One acidic side chain gives this site its character: a glutamate in a loop of the target, which in the starting model faces three positively charged side chains of the binder. Around it lie a greasy patch of leucines, a valine, and several more charged residues. The target is S-adenosylmethionine decarboxylase proenzyme from an Actinomycetes bacterium, an enzyme of the family that supplies decarboxylated S-adenosylmethionine for polyamine synthesis. The binder is a minibinder of 78 residues. Its structures were computed, and so were the verdicts on each variant: they reflect predictions about the interface, and no affinity was measured.

Target sequence: MSPLAMPRLGRHVVADVDSCTHELLDDAAGLELLLREAARVAGATLLSAHHHRFEPFGASAMCVLSESHISIHTWPELGAATLDAYTCGDHADPRRAIDHVLRVLEPGGVRLVELARGGDSLESRPIPWPSSARA
Starting binder: QDYEYDLSQESLPALIRFLAKILRRRMKKSGGSSEEALEAFYDEYKDFIEFFARDNGVSTEELVKLAKKALEEEDEDQ

Predicted structure:
């Protein structure tokens, strides 16, 4: 029996972005499609996908995965969005999902944190960016 | 064998419009070279484009053409 009280249950990557293109952030249906592709890139199994358009601007989109979820919420008027991808288990990689969304959105600023879920405490680790924006 | 979650009927027009917006952004950054922007986008997201093209019964070339046409039609209306 392991001495650990609670095993690690999953990886949760969260991102706050700014300086994105207004019309991309306001395209709820397009953002849903982007999240579906991000789920595939992460190696996750898509169960359902949804979006909602807000007035006068803004969108939410979400993919429900066997492994948990990916979501985005946008403020086109600010050029801002919040994203998160959570996967339990070992085979899906939520960082790949987030990186893929960021590649398409091309934000000017990114804050990126990984949370280790489960265990005895909620631990976080800042992730450097840009690993792919130097192109 | 079909999967229960298949959105191909509604996803192609939405995909075309989203791709057109990405192309517009790239053209503004590159000074208007749509062919270079489109090639870079295709090369970067080849697997994504191929997956959705197949899911919608169109070639990757046709999907890219449709996105470029949608962008050009928006520019004429502007």
């Amino acid at each position: 029996m392991s001495p650990l009280a609670m095993p690690r249950l999953g990886r949760h990557v969260v991102a706050d972005v700014d300086s994105c293109t207004h019309e991309l952030l306001d395209d709820a249906a397009g953002l849903e499609l982007l999240l579906r592709e991000a789920a595939r890139v992460a190696g996750a199994t898509l169960l359902s996908a949804h979006h909602h358009r807000f007035e006068p601007f803004g969108a939410s989109a979400m993919c429900v995965l066997s492994e948990s979820h990916i979501s985005i919420h946008t403020w086109p008027e600010l050029g801002a969005a919040t994203l998160d991808a959570y996967t339990c288990g070992d085979h899906a990689d939520p960082r790949r999902a987030i990186d893929h969304v960021l590649r398409v959105l091309e934000p000017g600023g990114v804050r990126l944190v990984e949370l280790a879920r489960g265990g005895d405490s909620l631990e976080s680790r800042p992730i450097p960016w840009p690993s792919s924006a130097r192109a | 064998q079909d999967y229960e979650y298949d959105l191909s009927q509604e996803s192609l027009p939405a995909l075309i419009r989203f791709l057109a917006k990405i192309l517009r952004r790239r053209m503004k950054k590159s000074g208007g070279s749509s062919e270079e922007a489109l090639e870079a986008f295709y090369d970067e997201y080849k697997d994504f484009i191929e997956f959705f093209a197949r899911d919608n019964g169109v070639s990757t070339e046709e999907l890219v053409k449709l996105a470029k046409k949608a962008l050009e039609e928006e520019d004429e209306d502007q």

The glutamate is the target's Glu106. In the starting model the binder's Arg25, Arg26 and Lys29, all on its first helix, formed salt bridges with it. On the same helix, Phe18 sat among the target's Leu24, Asp27, Gly30, Leu34 and Val104, while Lys21 paired with target Asp27 and Arg24 with target Glu23. The binder's second helix added Tyr45 against target Val104, and Phe48, Phe51 and Phe52 against target Glu37, Arg40 and Leu33. This design was the first template. Each trial altered the current template, and a variant replaced it only when it was predicted to be better.

The first trial combined p.Arg17Leu and p.Arg24Phe, both on helix 1. For this variant, predicted affinity for the target fell relative to the template, which was kept. Arg17 had only grazed target Asp27, and Leu17 did the same. Arg24 had paired with target Glu23, whereas Phe24 made no lasting contact. A likely reason is that an uncharged ring could not replace the salt bridge to an acidic residue, though the two mutations were not separated.

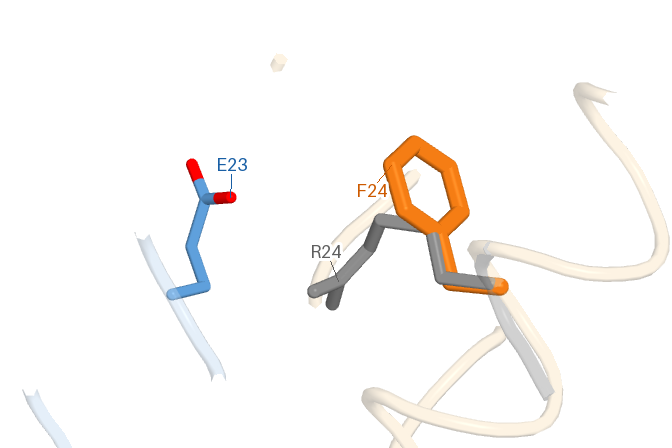
Close-up of p.Arg24Phe beside target Glu23, with the old side chain in gray, the new one in orange and the target residue in blue. In every panel, a dashed line is a polar contact in that particular model; the discussion ignores those that don't recur across predictions.

The next trial joined p.Ala14Tyr and p.Lys21Tyr on helix 1 with p.Asp47Trp on helix 2. Status of the triple variant: predicted affinity was greatly diminished versus the template, which stayed in place. In the template, Ala14 lightly touched target Ala29 and Leu33, Lys21 held target Asp27 in a salt bridge, and Asp47 lay near target Arg40. The variant gave no reliable model of the bound state, so its new contacts cannot be read. Losing the charge of Lys21 may have hurt, but three aromatic residues arrived together and the blame cannot be divided.

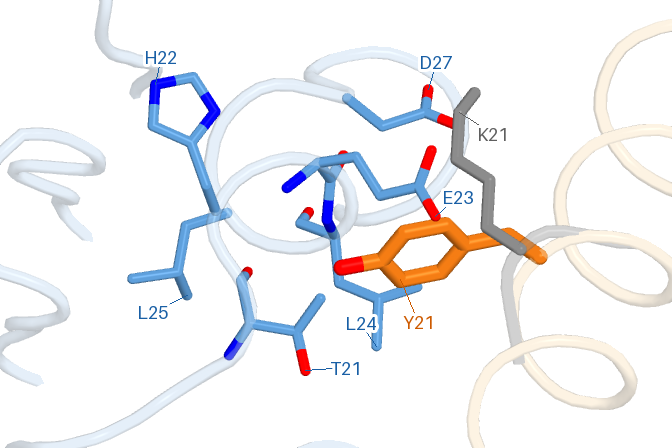
Close-up of p.Lys21Tyr, with the variant laid onto the earlier design's pose, near target Glu23, Leu24 and Asp27.

Here p.Leu15Gln, p.Phe18Leu and p.Arg26Lys, all on helix 1, were examined together. Binding to the target was predicted to be strongly diminished by them, and the template did not change. Leu15 had rested on target Leu33, Phe18 had filled the leucine-lined patch, and Arg26 had paired with target Glu106. Again the variant's placement was too uncertain to interpret. Less greasy surface at positions 15 and 18 is a plausible cause, since Gln is polar and Leu is smaller than Phe, but the trial does not isolate either.

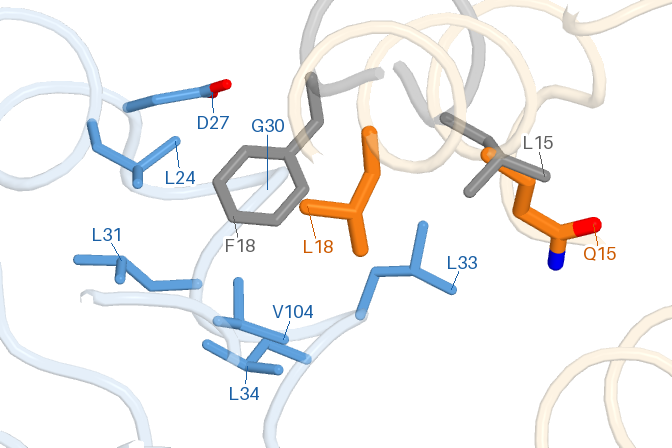
Close-up of p.Phe18Leu and p.Leu15Gln among target Leu24, Leu33, Leu34 and Val104.

A single mutation on helix 2 followed, p.Tyr45His. For this variant, binding to the target probably improved, by a clear margin, and it became the new template. Tyr45 had lain against target Val104. His45 made only light contact with target Val104, Arg103 and Glu106, and the binder's Phe18 lost its contact with Val104. On paper the interface had thinned, so the contacts do not explain the gain. The smaller, more polar ring may simply have suited the mixed charged and greasy surroundings better.

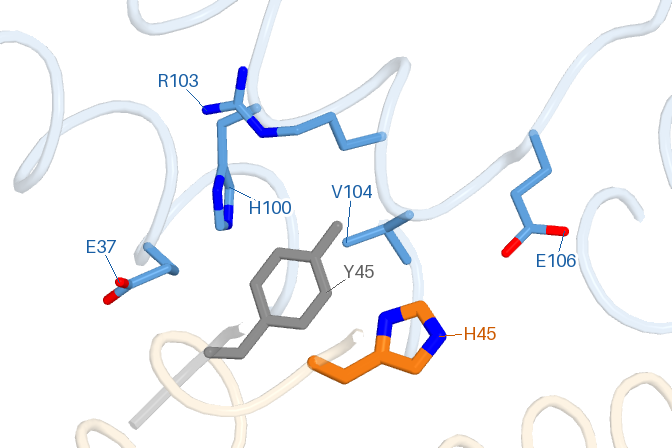
Close-up of p.Tyr45His near target Arg103, Val104 and Glu106.

The mutation p.Leu7Ala was made in the loop before helix 1. For this variant, predicted affinity for the target stayed about level with the template, so the template was retained. Leu7 had only skimmed target Glu32 and Arg36, and Ala7 reached nothing consistently. The likely reading is that so slight a contact contributed little, and that shortening the side chain therefore cost little.

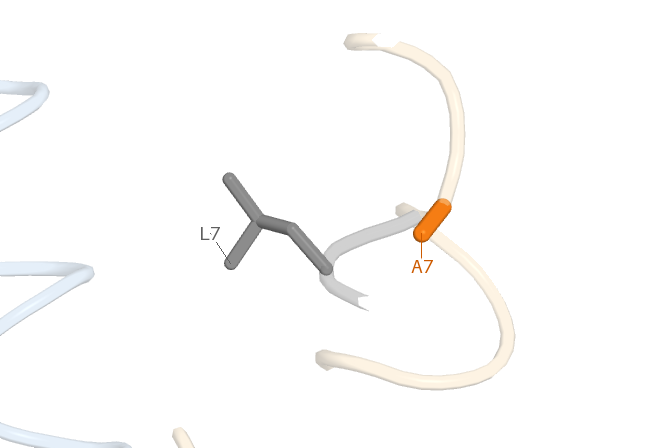
Close-up of p.Leu7Ala, with the old binder laid onto the new pose and no target residue close enough to be drawn.

The next trial tested p.Ile22Asn, on the face of helix 1 that meets the target. Status of the variant: predicted affinity was greatly diminished versus the template, which was kept. Ile22 had lain against target Leu24. With Asn22 the model no longer placed the binder dependably. Because this mutation stood alone, the loss belongs to it, and the probable reason is that a polar amide replaced a greasy side chain facing a leucine.

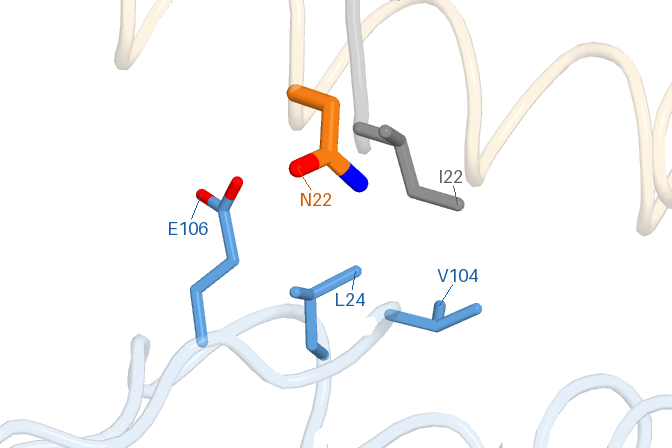
Close-up of p.Ile22Asn near target Leu24, Val104 and Glu106.

Here p.Leu7Ala returned, now paired with p.Phe51Tyr on helix 2. Binding to the target was predicted to be strongly diminished by the pair, and the template stood. Phe51 had covered target Glu37 and Arg40, but Tyr51 kept only Arg40. The binder's Lys21 and Arg25 also lost their contacts with target Leu24, and Phe48 lost target Leu34, while Arg26 regained its salt bridge with target Glu106. Since p.Leu7Ala alone had been roughly neutral, suspicion falls on Tyr51 or on the combination. The added hydroxyl may have fitted poorly.

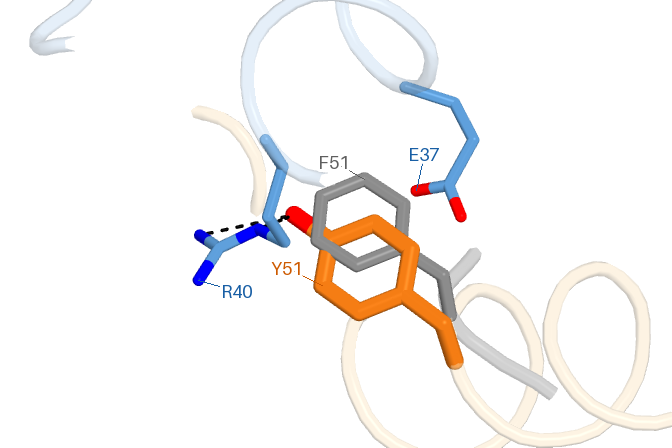
Close-up of p.Phe51Tyr beside target Glu37 and Arg40.

The following trial brought together p.Ser11Met on helix 1 and p.Phe51Arg on helix 2. For this variant, binding to the target probably deteriorated, plainly though not drastically, and the template remained. Met11 gained ground, resting on target Leu33 and Arg36 where Ser11 had barely met Leu33. Arg51 formed a salt bridge with target Glu37 but also sat close to target Arg40. Repulsion between those two positive charges may have offset the new pairing, although the double mutation leaves the cause open.

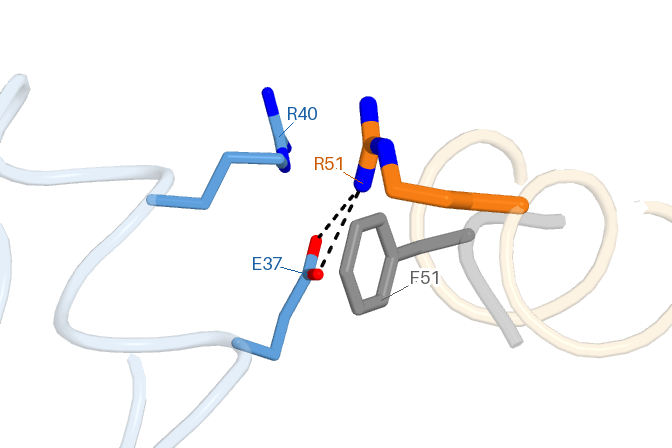
Close-up of p.Phe51Arg beside target Glu37 and Arg40.

The same position was then tested alone with p.Phe51Trp. For this variant, predicted affinity for the target fell steeply relative to the template, which was kept. Trp51 still covered both target Glu37 and target Arg40, as Phe51 had, so its own contacts do not explain the result. Elsewhere the binder's Leu15 lost target Leu33, and Arg25 exchanged its contact with target Leu24 for others around Thr21 and Glu106. The larger ring may have disturbed its neighbors.

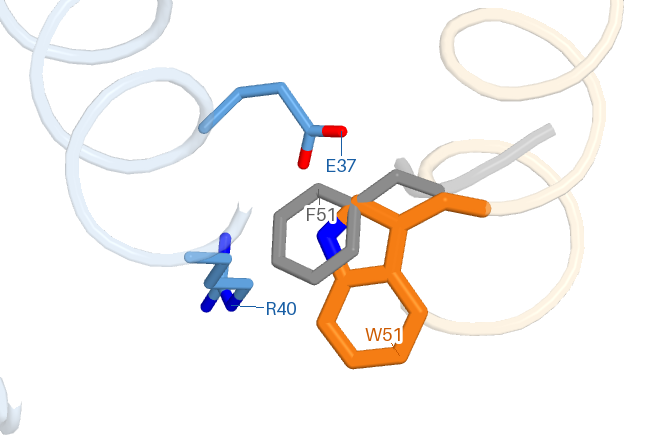
Close-up of p.Phe51Trp beside target Glu37 and Arg40.

At the center of the charged cluster, the mutation p.Arg25Lys was tried alone. Status of the variant: predicted affinity was diminished versus the template, which again stayed. Arg25 had bridged to target Glu106, hydrogen-bonded to the backbone of target Val104 and Leu105, and lain along target Leu24. Lys25 kept the salt bridge and gained a hydrogen bond to target Thr21, but lost both backbone hydrogen bonds and the contact with Leu24. Keeping the charge was evidently not enough, and the lost cover over Leu24 may be part of the reason.

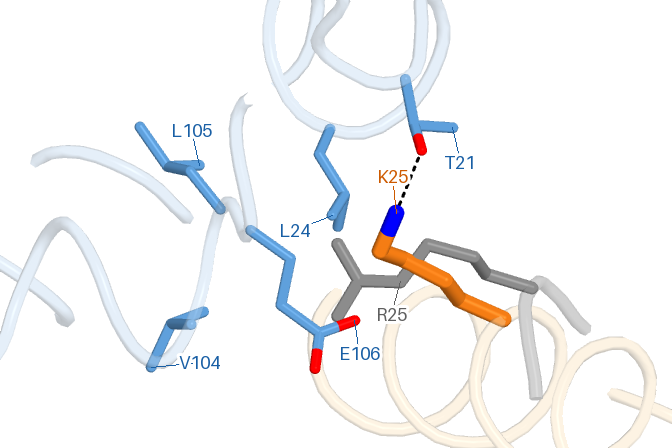
Close-up of p.Arg25Lys near target Thr21, Leu24, Val104, Leu105 and Glu106.

Here p.Phe48Val, on helix 2, was examined. Binding to the target was predicted to be essentially unaffected by it, and the template was not replaced. Phe48 had rested on target Leu34 and Glu37, while Val48 turned up against target His100 and Val104. The binder's Phe18 and Ile22 gained contact with Val104, but Leu15 lost Leu33 and Phe51 lost Arg40. These gains and losses may have roughly balanced, which would suggest that position 48 does not depend on an aromatic ring.

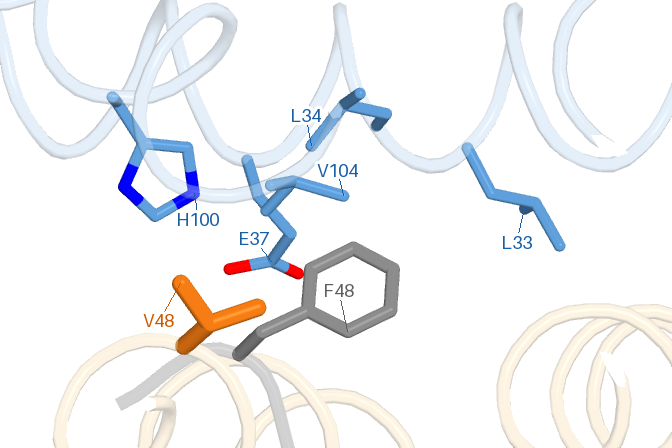
Close-up of p.Phe48Val near target Leu34, Glu37, His100 and Val104.

The next variant carried p.Phe18His and p.Arg25Phe on helix 1 and p.Phe51Tyr on helix 2. For this variant, binding to the target probably deteriorated, and by a large margin, so the template was kept. Phe18 had been buried among target Leu24, Gly30, Leu31 and Leu34, and Arg25 had held target Glu106. No trustworthy arrangement emerged for the triple variant. Putting a more polar ring into the greasy patch is a reasonable suspect, but it shares suspicion with the other two mutations.

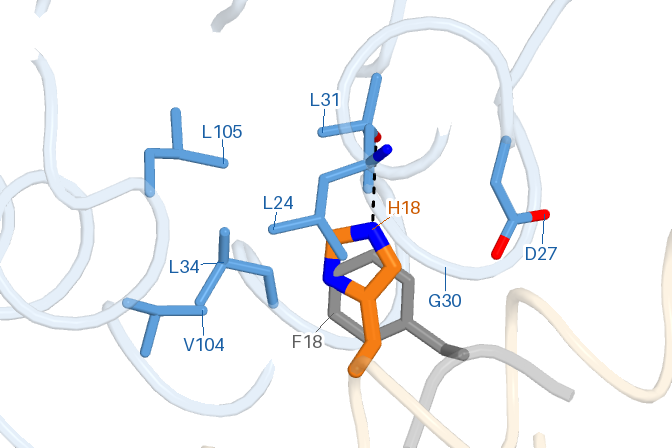
Close-up of p.Phe18His near target Leu24, Asp27, Leu31 and Leu34.

Two positions were revisited together with p.Ser11Gln and p.Phe48Met. For this variant, predicted affinity for the target rose clearly relative to the template, and it became the new template. Gln11 settled on target Leu33, which Ser11 had scarcely reached. Met48 kept target Glu37 and added His100 and Val104, giving up Leu34, and the binder's Phe18 regained Val104. The longer side chain at 11 and the flexible, greasy one at 48 may both have helped, but the trial does not separate them.

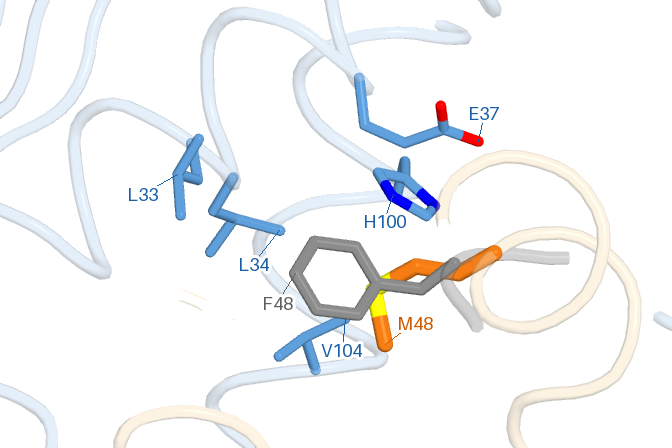
Close-up of p.Phe48Met near target Leu34, Glu37, His100 and Val104.

The next trial coupled p.Ile22Phe on helix 1 with p.Phe52Arg on helix 2. Status of the variant: predicted affinity was greatly diminished versus the template, which was retained. Ile22 had touched target Leu24 and Val104, and Phe52 had covered target Leu33 and Glu37. The variant's binding arrangement could not be modelled with confidence. A charged side chain facing Leu33 is one plausible cause, and a bulkier ring at 22 is another.

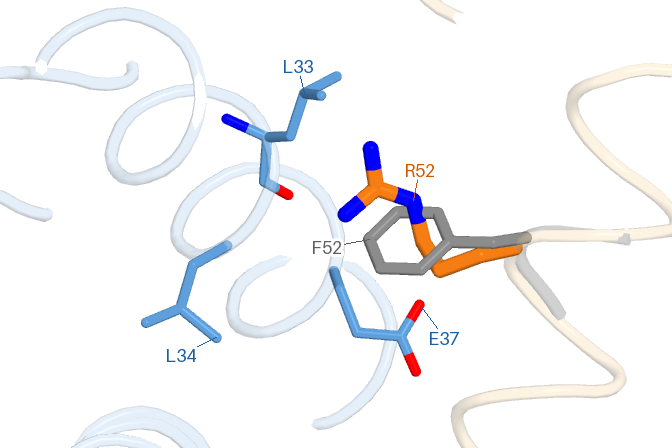
Close-up of p.Phe52Arg, with the variant laid onto the earlier design's pose, near target Leu33, Leu34 and Glu37.

Here p.Arg25Tyr and p.Phe51Glu were examined together. Binding to the target was predicted to be strongly diminished by the pair, and the template did not change. The binder now sat differently on the target: Tyr25 touched nothing consistently, and Glu51 only brushed target Arg36, far less than Phe51 had offered against Glu37 and Arg40. With the whole arrangement altered, no single side chain can be held responsible.

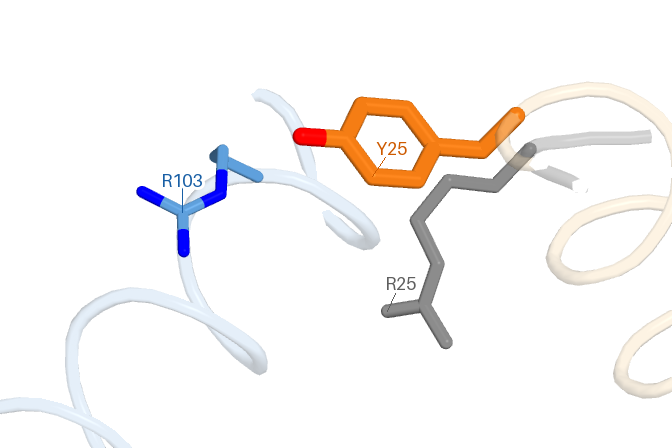
Close-up of p.Arg25Tyr, with the old binder laid onto the new pose, near target Arg103.

Position 25 came up once more, as p.Arg25Met, alongside p.Gly32Leu in the loop between the helices and p.Phe41Ile on helix 2. For this variant, binding to the target probably improved, by a clear margin, and it became the new template. Met25 gave up the salt bridge and the backbone hydrogen bonds but lay along target Thr21, Leu24, Leu105 and Glu106. The binder's Arg26 and Lys29 took up polar contacts with Glu106, and His45 settled on target Arg103. Positions 32 and 41 touched nothing steadily before or after. Met's greasy reach over Leu24 may have helped, but the other two mutations could have contributed through the binder's own fold.

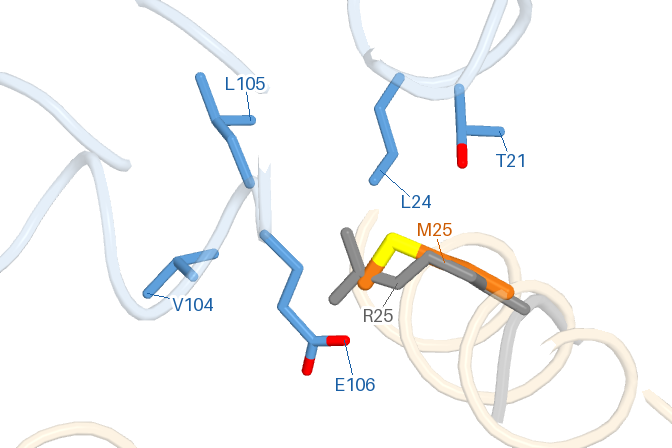
Close-up of p.Arg25Met near target Thr21, Leu24, Leu105 and Glu106.

On helix 2, p.Asp47His was tested alone. For this variant, predicted affinity for the target fell steeply relative to the template, which was kept. Asp47 had formed a salt bridge with target Arg40, despite lying near the like-charged Glu37. His47 still hydrogen-bonded to Arg40 and rested on it, but the binder shifted, and Gln11 and Met48 lost contacts with target Leu33, His100 and Val104. The likely reason is the loss of a full negative charge opposite Arg40.

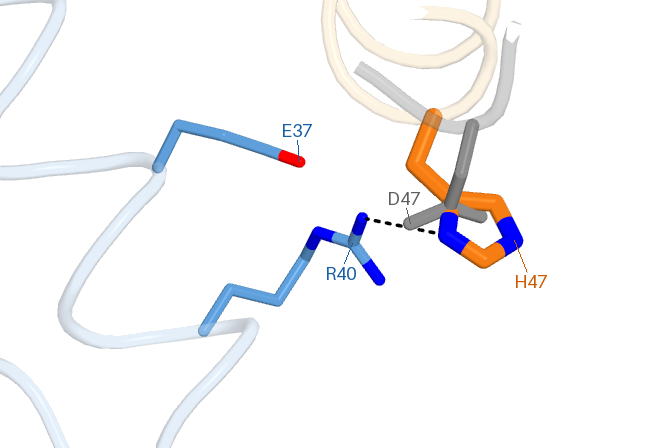
Close-up of p.Asp47His beside target Glu37 and Arg40.

That was the last trial, so the template carrying p.Ser11Gln, p.Arg25Met, p.Gly32Leu, p.Phe41Ile, p.Tyr45His and p.Phe48Met was the overall best. It was predicted to be far better than the starting design.

Final binder: QDYEYDLSQEQLPALIRFLAKILRMRMKKSGLSSEEALEAIYDEHKDMIEFFARDNGVSTEELVKLAKKALEEEDEDQ

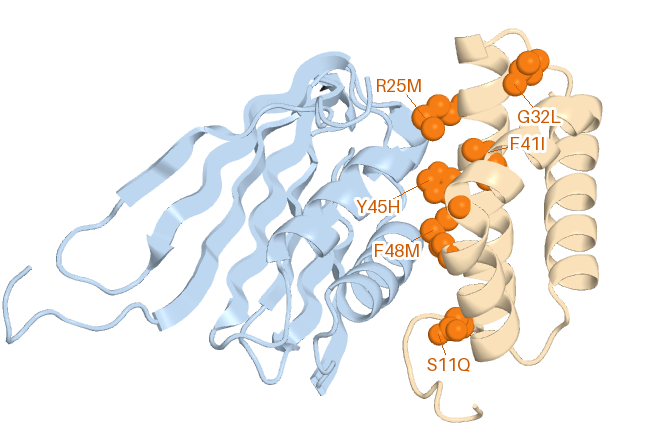
The whole final complex, with the target in pale blue, the binder in pale orange, and the side chains that differ from the start shown as orange spheres.

Taken together, the predictions favor a binder that lays a greasy ridge along the target's Leu24, Leu33, Leu34 and Val104 and rings it with matched charges. On helix 1, Phe18, Leu15 and Ile22 form that ridge. Asn at 22 was costly on its own, while the evidence against smaller or polar replacements at 15 and 18 comes only from combined mutations. Beside the ridge, positive side chains suit the acidic residues: Lys21 for target Asp27, Arg24 for Glu23, and Arg26 and Lys29 for Glu106. Here too, the losses at 21 and 24 came in company.

Position 25 favored Met, at least alongside its two partner mutations, whereas Lys alone was worse and the variants with Phe or Tyr lost heavily. On helix 2, Asp47 opposite target Arg40 is best left acidic. Phe51 is best left alone, since every variant that changed it was predicted to be worse, though only Trp was tested by itself. Phe52 probably belongs against Leu33. Position 48 tolerated Val and did well as Met in a pair, and His suited position 45. At the edge, Leu7 could be trimmed at little predicted cost, while Gln11 came in with a gain it shared with Met48. What to avoid, then, is a polar residue facing the leucines, a positive charge beside Arg40, and extra aromatic bulk where Phe51 already fits.